Student: The target is YafX, an uncharacterized Escherichia coli protein: MTTQTQHDLAPANQPEFELTVTPVPDEQRIDFWPQYFGAIPQWLLLEPHIFAWMDRFCEGYSGGIWSFYTLSNGGAFMSPEPDNDETWRLFNCLNGNDAQMSAEAAGIAVCLIAYSHHACRTECDAMTAHYYRLREYAMQHPEAHAILRIID

The starting minibinder is: QSGTFVFRSFIGRYSLTPSEIKKYVGYIADYVRKNKDLSKEVKDYVLSKLEAIKTKSIKESTEILIEVNKLLKEAEVANQ

This is the structural model for those sequences.
């Protein structure tokens, strides 16, 4: 990125600002997967794989509507519709870690896992880029510790 | 995970507008034509179903898209 190279005359850059997250409006939901992930082979499998990871890691999960979000760094993710201050217990049986977290944080965690696995499966740079964009948001999330325990 | 649940999450509702149907048909046709892992039989079936949508009501079209979505996901999972 050109932002990594500075000229002698360039003003001091402001610190990188916090990422913004934008909900996808209902009328644009149909475009979410193809618009943000359409260059990735087998992108139609991303959503069901994310649901499968949630089913596997969250014993109390019983389905529901998920919301789509975009990030100011070009990332995108989905998470269960926030209901209230309810927290969910995730247990990653593959690494032995559990954590309590909000529905949004749970969605981020399982998206990161699904993105990582899909990136390995397809060897697709665009999928890897989506993983790191979402990971950047996860690291500044208030529940970063819980998310990182699950995806470790 | 059920195909109905996945479809609802994808569109946020059970029904689609005519514009959304047209967009989704385009997205799925493109996906199928570019997919190197799906069998010719699955590709031909899906493209035939998408073509049939031209003569169907909104309700029938939505039902076809749900069926197609489920079939494609099941076919690709079986390939893994």
């Amino acid at each position: 990125m050109t932002t990594q190279t500075q000229h002698d005359l360039a003003p001091a850059n402001q610190p990188e600002f916090e990422l913004t997250v934008t909900p996808v409006p209902d009328e644009q939901r149909i475009d979410f997967w193809p618009q943000y992930f359409g260059a990735i082979p087998q992108w139609l499998l991303l959503e069901p794989h994310i649901f499968a990871w949630m089913d596997r890691f969250c014993e109390g999960y019983s389905g529901g509507i998920w919301s789509f979000y975009t990030l100011s760094n070009g990332g995108a993710f989905m998470s269960p519709e926030p209901d209230n201050d309810e927290t969910w217990r995730l247990f990653n049986c593959l690494n032995g870690n559990d954590a309590q977290m909000s529905a949004e944080a749970a969605g981020i965690a399982v998206c990161l896992i699904a993105y990582s696995h899909h990136a390995c499966r397809t060897e697709c740079d665009a999928m890897t880029a989506h993983y790191y964009r979402l990971r950047e948001y996860a690291m500044q999330h208030p529940e970063a510790h819980a998310i990182l325990r699950i995806i470790d | 995970q059920s195909g109905t649940f996945v479809f609802r999450s994808f569109i946020g509702r059970y029904s689609l507008t005519p514009s959304e149907i047209k967009k989704y048909v385009g997205y799925i046709a493109d996906y199928v034509r570019k997919n190197k892992d799906l069998s010719k039989e699955v590709k031909d079936y899906v493209l035939s179903k998408l073509e049939a949508i031209k003569t169907k009501s909104i309700k029938e079209s939505t039902e076809i898209l749900i069926e197609v979505n489920k079939l494609l996901k099941e076919a690709e999972v079986a390939n893994q």

All structures and outcomes here are computed predictions, not measurements.

The binder's R8, in helix 1, only grazes the target's R29 and I65. Is R8A favourable or unfavourable for binding?

Tutor: Probably unfavourable, by the prediction, so R8 stays. Alanine makes no steady contact, and the binder shifts, losing packing against the target's I30, W33 and L44. Arginine's faint contacts don't explain that shift.

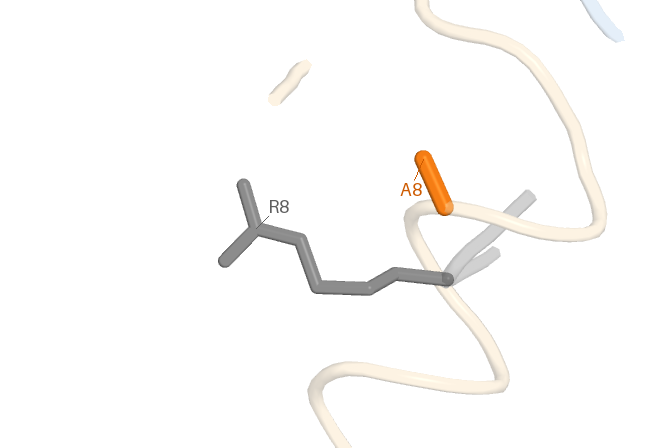
R8A with the old binder overlaid on the new pose, old side chain gray and new orange; target residues, otherwise blue, are too distant to appear. Dashes in these pictures mark polar contacts in a single prediction; the text goes by what most predictions agree on, which may be fewer bonds.

Student: The binder's Q1, in the opening loop, has no steady target contact. Does Q1N outperform the best design so far?

Tutor: No, they are predicted to bind alike, and Q1 stays. Asparagine finds no steady partner either, and the contacts gained and lost elsewhere may balance out.

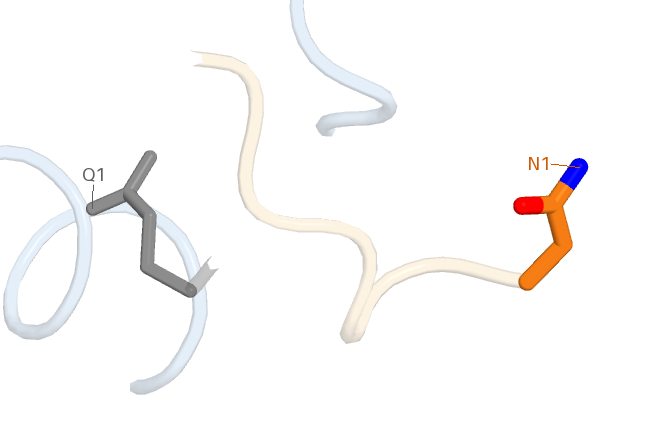
Q1N with the old binder overlaid on the new pose and no target residue near enough to draw.

Student: In helix 1, the binder's S9 makes a backbone hydrogen bond to the target's R29. Is binding impaired by S9K?

Tutor: Yes, predicted binding is severely impaired, so serine stays. The design has no reliable placement on the target. A long, charged lysine may not fit where the binder's backbone comes so close.

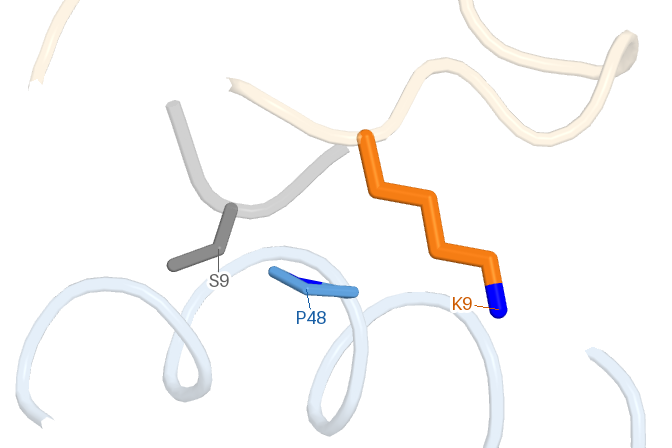
S9K with the old binder overlaid on the new pose, showing the target's P48.

Student: Next door, the binder's F10 rests against the target's I30 and W33. What verdict would you give F10Y?

Tutor: Favourable; predicted binding goes up, and F10Y is carried forward. Tyrosine keeps both contacts, reaches the target's F68 and hydrogen-bonds to the backbone of I30. Its hydroxyl seems to add a polar anchor while preserving the ring's fit.

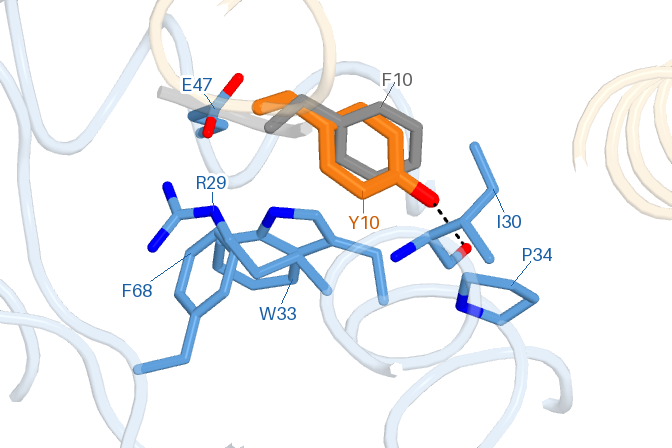
F10Y with the target's R29, I30, W33, P34, E47 and F68.

Student: The binder's last residue, Q80, sits in a loop and brushes the target's L45 and H49. Does Q80Y improve or worsen binding?

Tutor: It improves predicted binding slightly and joins the best design so far. Tyrosine lies against the target's Q42, L45, H49, H118 and R121 and hydrogen-bonds to H118, while the binder's N79 gains a backbone hydrogen bond to R121. The broad ring may add a little by covering more surface.

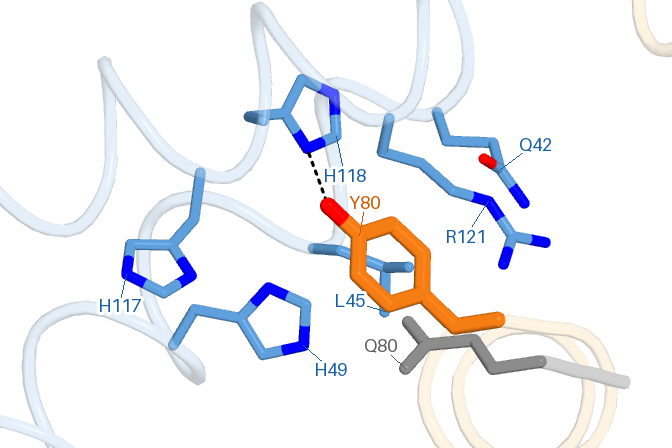
Q80Y with the target's Q42, L45, H49, H117, H118 and R121.

Student: In helix 4, the binder's E76 touches the target's Q42 and L45, hydrogen-bonding to Q42. Is E76N favourable or unfavourable?

Tutor: Strongly unfavourable in the prediction, so E76 remains. No trustworthy bound arrangement emerges. Asparagine is shorter and uncharged, so lost reach or charge could be responsible, as could its weaker tendency to form a helix.

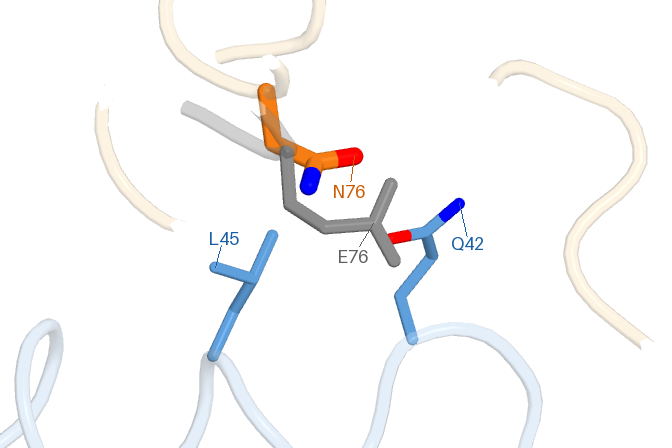
E76N with the target's Q42 and L45.

Student: The binder's I11, in helix 1, leans on the target's I30. Does I11Y outperform the best design so far?

Tutor: No, it is predicted to underperform, and I11 stays. Tyrosine meets the target's D26 instead, and the binder moves, its S9 and Y10 losing their backbone hydrogen bonds to the target's R29. The larger ring may be hard to accommodate in the original arrangement.

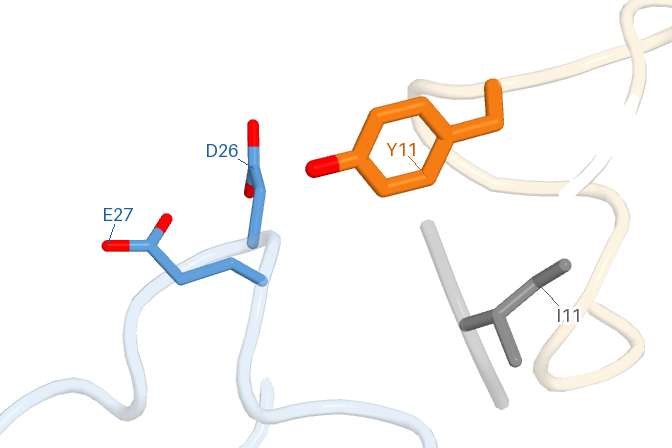
I11Y with the old binder overlaid on the new pose, showing the target's D26 and E27.

Student: The binder's loop residue D37 now only skims the target's Q42. Is binding impaired by D37T?

Tutor: Not at all; predicted binding is enhanced, and D37T is kept. Threonine touches Q42 just as lightly, so the contacts don't explain the gain. Removing a negative charge might help against this acidic target, but that is conjecture.

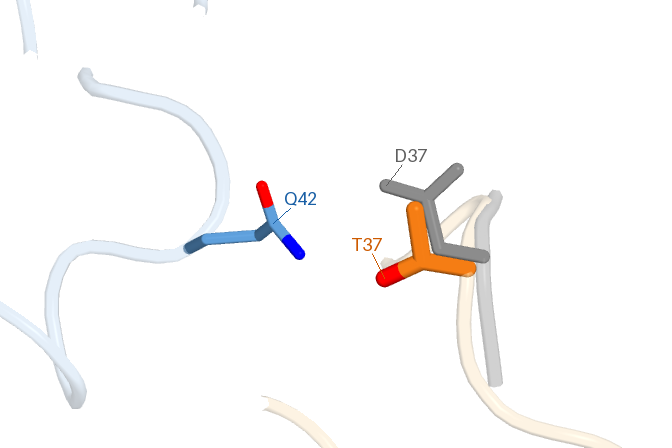
D37T with the target's Q42.

Student: The binder's S9 now contacts the target's F51, besides its backbone bond to R29. What is your verdict on S9R?

Tutor: Unfavourable; computed binding falls sharply, and S9 is retained. As with lysine, no dependable complex emerges. Both replacements are long and positive, so size, charge or both could be the trouble.

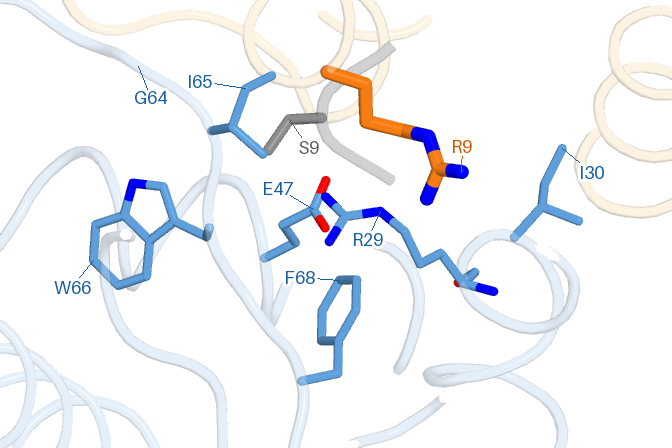
S9R with the target's R29, I30, E47, G64, I65, W66 and F68.

Student: The binder's terminal Y80 covers the target's L45, H49, H118 and R121, with a hydrogen bond to H118. Does going back with Y80Q improve or worsen binding?

Tutor: Neither; the prediction looks neutral, and Y80 stays. Glutamine touches L45 and hydrogen-bonds to H49, while the binder's F5 and V6 gain contacts. Given tyrosine's slight advantage earlier, this position seems to contribute less than its many contacts suggest.

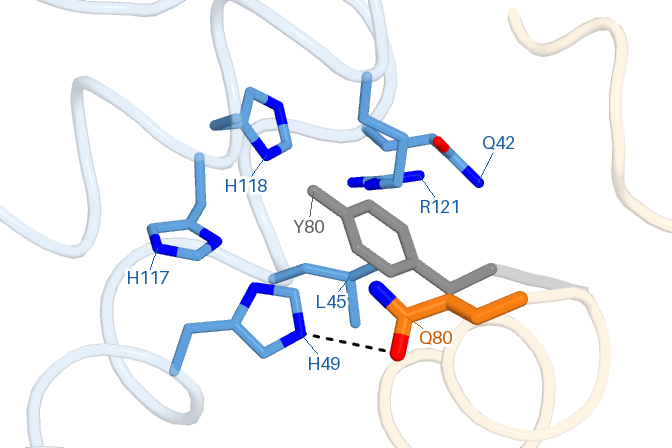
Y80Q with the target's Q42, L45, H49, H117, H118 and R121.

Student: In helix 2, the binder's Y27 lies against the target's D31 and P34 and hydrogen-bonds to D31. Would you call Y27K favourable or unfavourable?

Tutor: Unfavourable by a large predicted margin, so Y27 is kept. The binder's position becomes uncertain. Lysine could in principle pair with aspartate, but it probably cannot replace the flat ring against proline and the hydroxyl that ring holds in place.

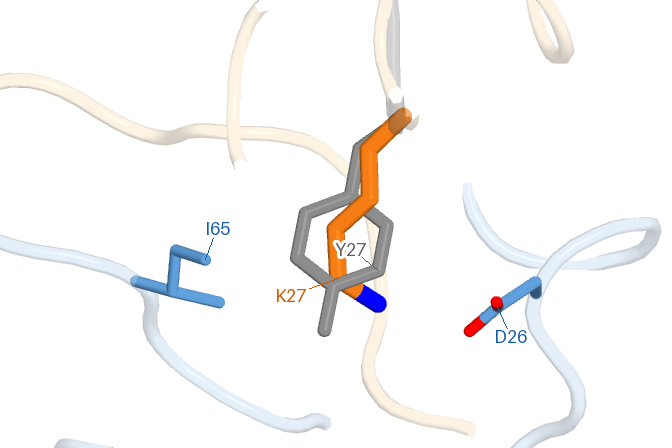
Y27K with the old binder overlaid on the new pose, showing the target's D26 and I65.

Student: With T37 in place, the binder's I11 touches the target's I30 and makes a backbone hydrogen bond to R29. Does I11Y outperform the best design so far in this setting?

Tutor: No, their modelled binding is alike, and I11 remains. Tyrosine has no steady contact, and the binder shifts again. Its S9 and Y10 lose contacts, while its Q1 forms backbone hydrogen bonds with the target's S62 and G64. Those may compensate here, but tyrosine offers no advantage in either design.

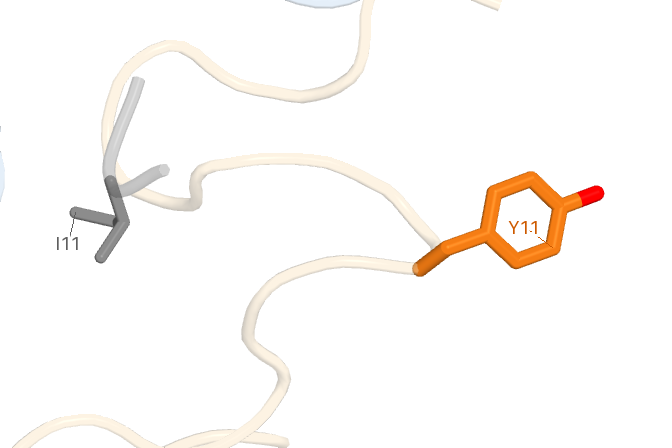
I11Y with the old binder overlaid on the new pose and no target residue within drawing distance.

Student: The binder's V6, in helix 1, lightly touches the target's E47 and F51. Is binding impaired by V6P?

Tutor: No, it is predicted to be preserved, though V6 stays. Proline meets the target's I30, and the binder's Q1 gains contacts with the target's F51 and Y61. These may offset the binder's S9 losing its bond to the target's R29, and Y10 its hold on I30. Proline is also often tolerated near the start of a helix.

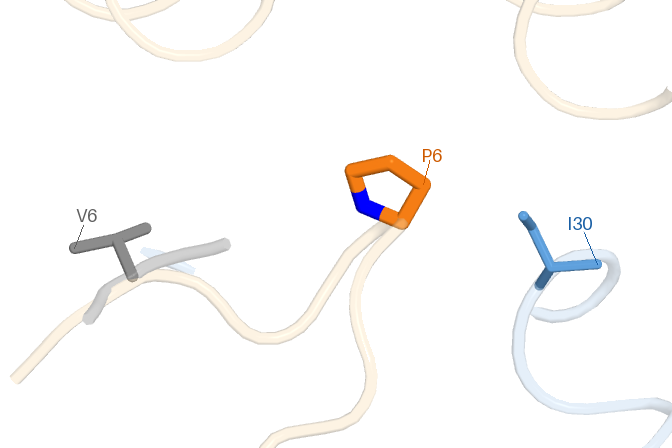
V6P with the old binder overlaid on the new pose, showing the target's I30.

Student: In the opening loop, the binder's F5 rests on the target's G63 and G64. What verdict does F5T get?

Tutor: Favourable; expected binding rises, and F5T is carried forward. Threonine has no steady target contact, so direct contacts don't explain the gain. Perhaps glycines offer a large ring little burial, and a small polar residue suits this loop better.

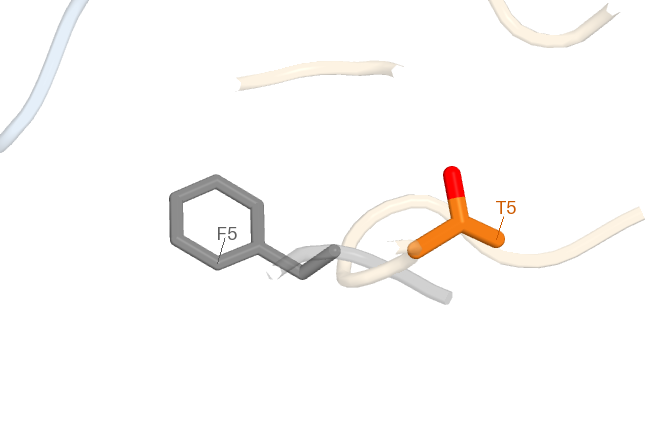
F5T with the old binder overlaid on the new pose and no target residue close enough to show.

Student: Which design ranks best overall?

Tutor: The one combining F5T, F10Y, D37T and Q80Y: QSGTTVFRSYIGRYSLTPSEIKKYVGYIADYVRKNKTLSKEVKDYVLSKLEAIKTKSIKESTEILIEVNKLLKEAEVANY

It is predicted to bind far better than the start, with a confidently modelled interface.

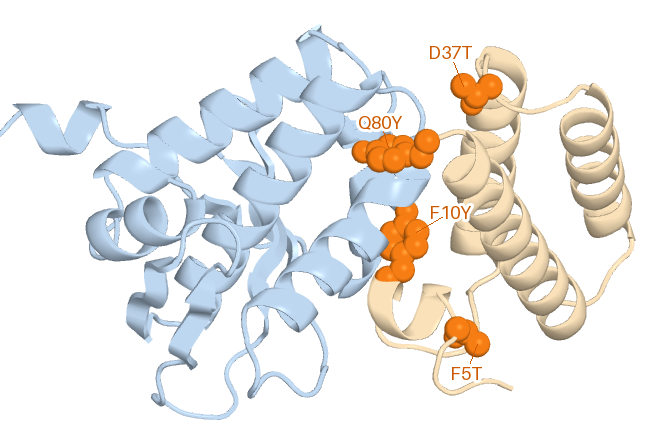
The whole final complex, target pale blue and binder pale orange, with side chains that differ from the start as orange spheres.

Student: What does this target want from a binder?

Tutor: The predictions favour a small serine at binder position 9, beside the target's R29, E47 and F51. They favour tyrosines that both pack and hydrogen-bond at position 10, against the target's R29, I30, W33 and F68, and at 27, against its D31 and P34. Glutamate suits position 76, by the target's Q42 and L45, and isoleucine is the safer choice at 11.

The binder's K23 also forms a salt bridge with the target's D31, and the binder's I28, Y31, L72 and K73 surround the target's L44, though no replacement tests these. At the edges, the predictions favour threonine at binder positions 5 and 37, and tyrosine at 80 slightly at most. They argue most strongly against long, positive side chains at 9, lysine at 27 and asparagine at 76.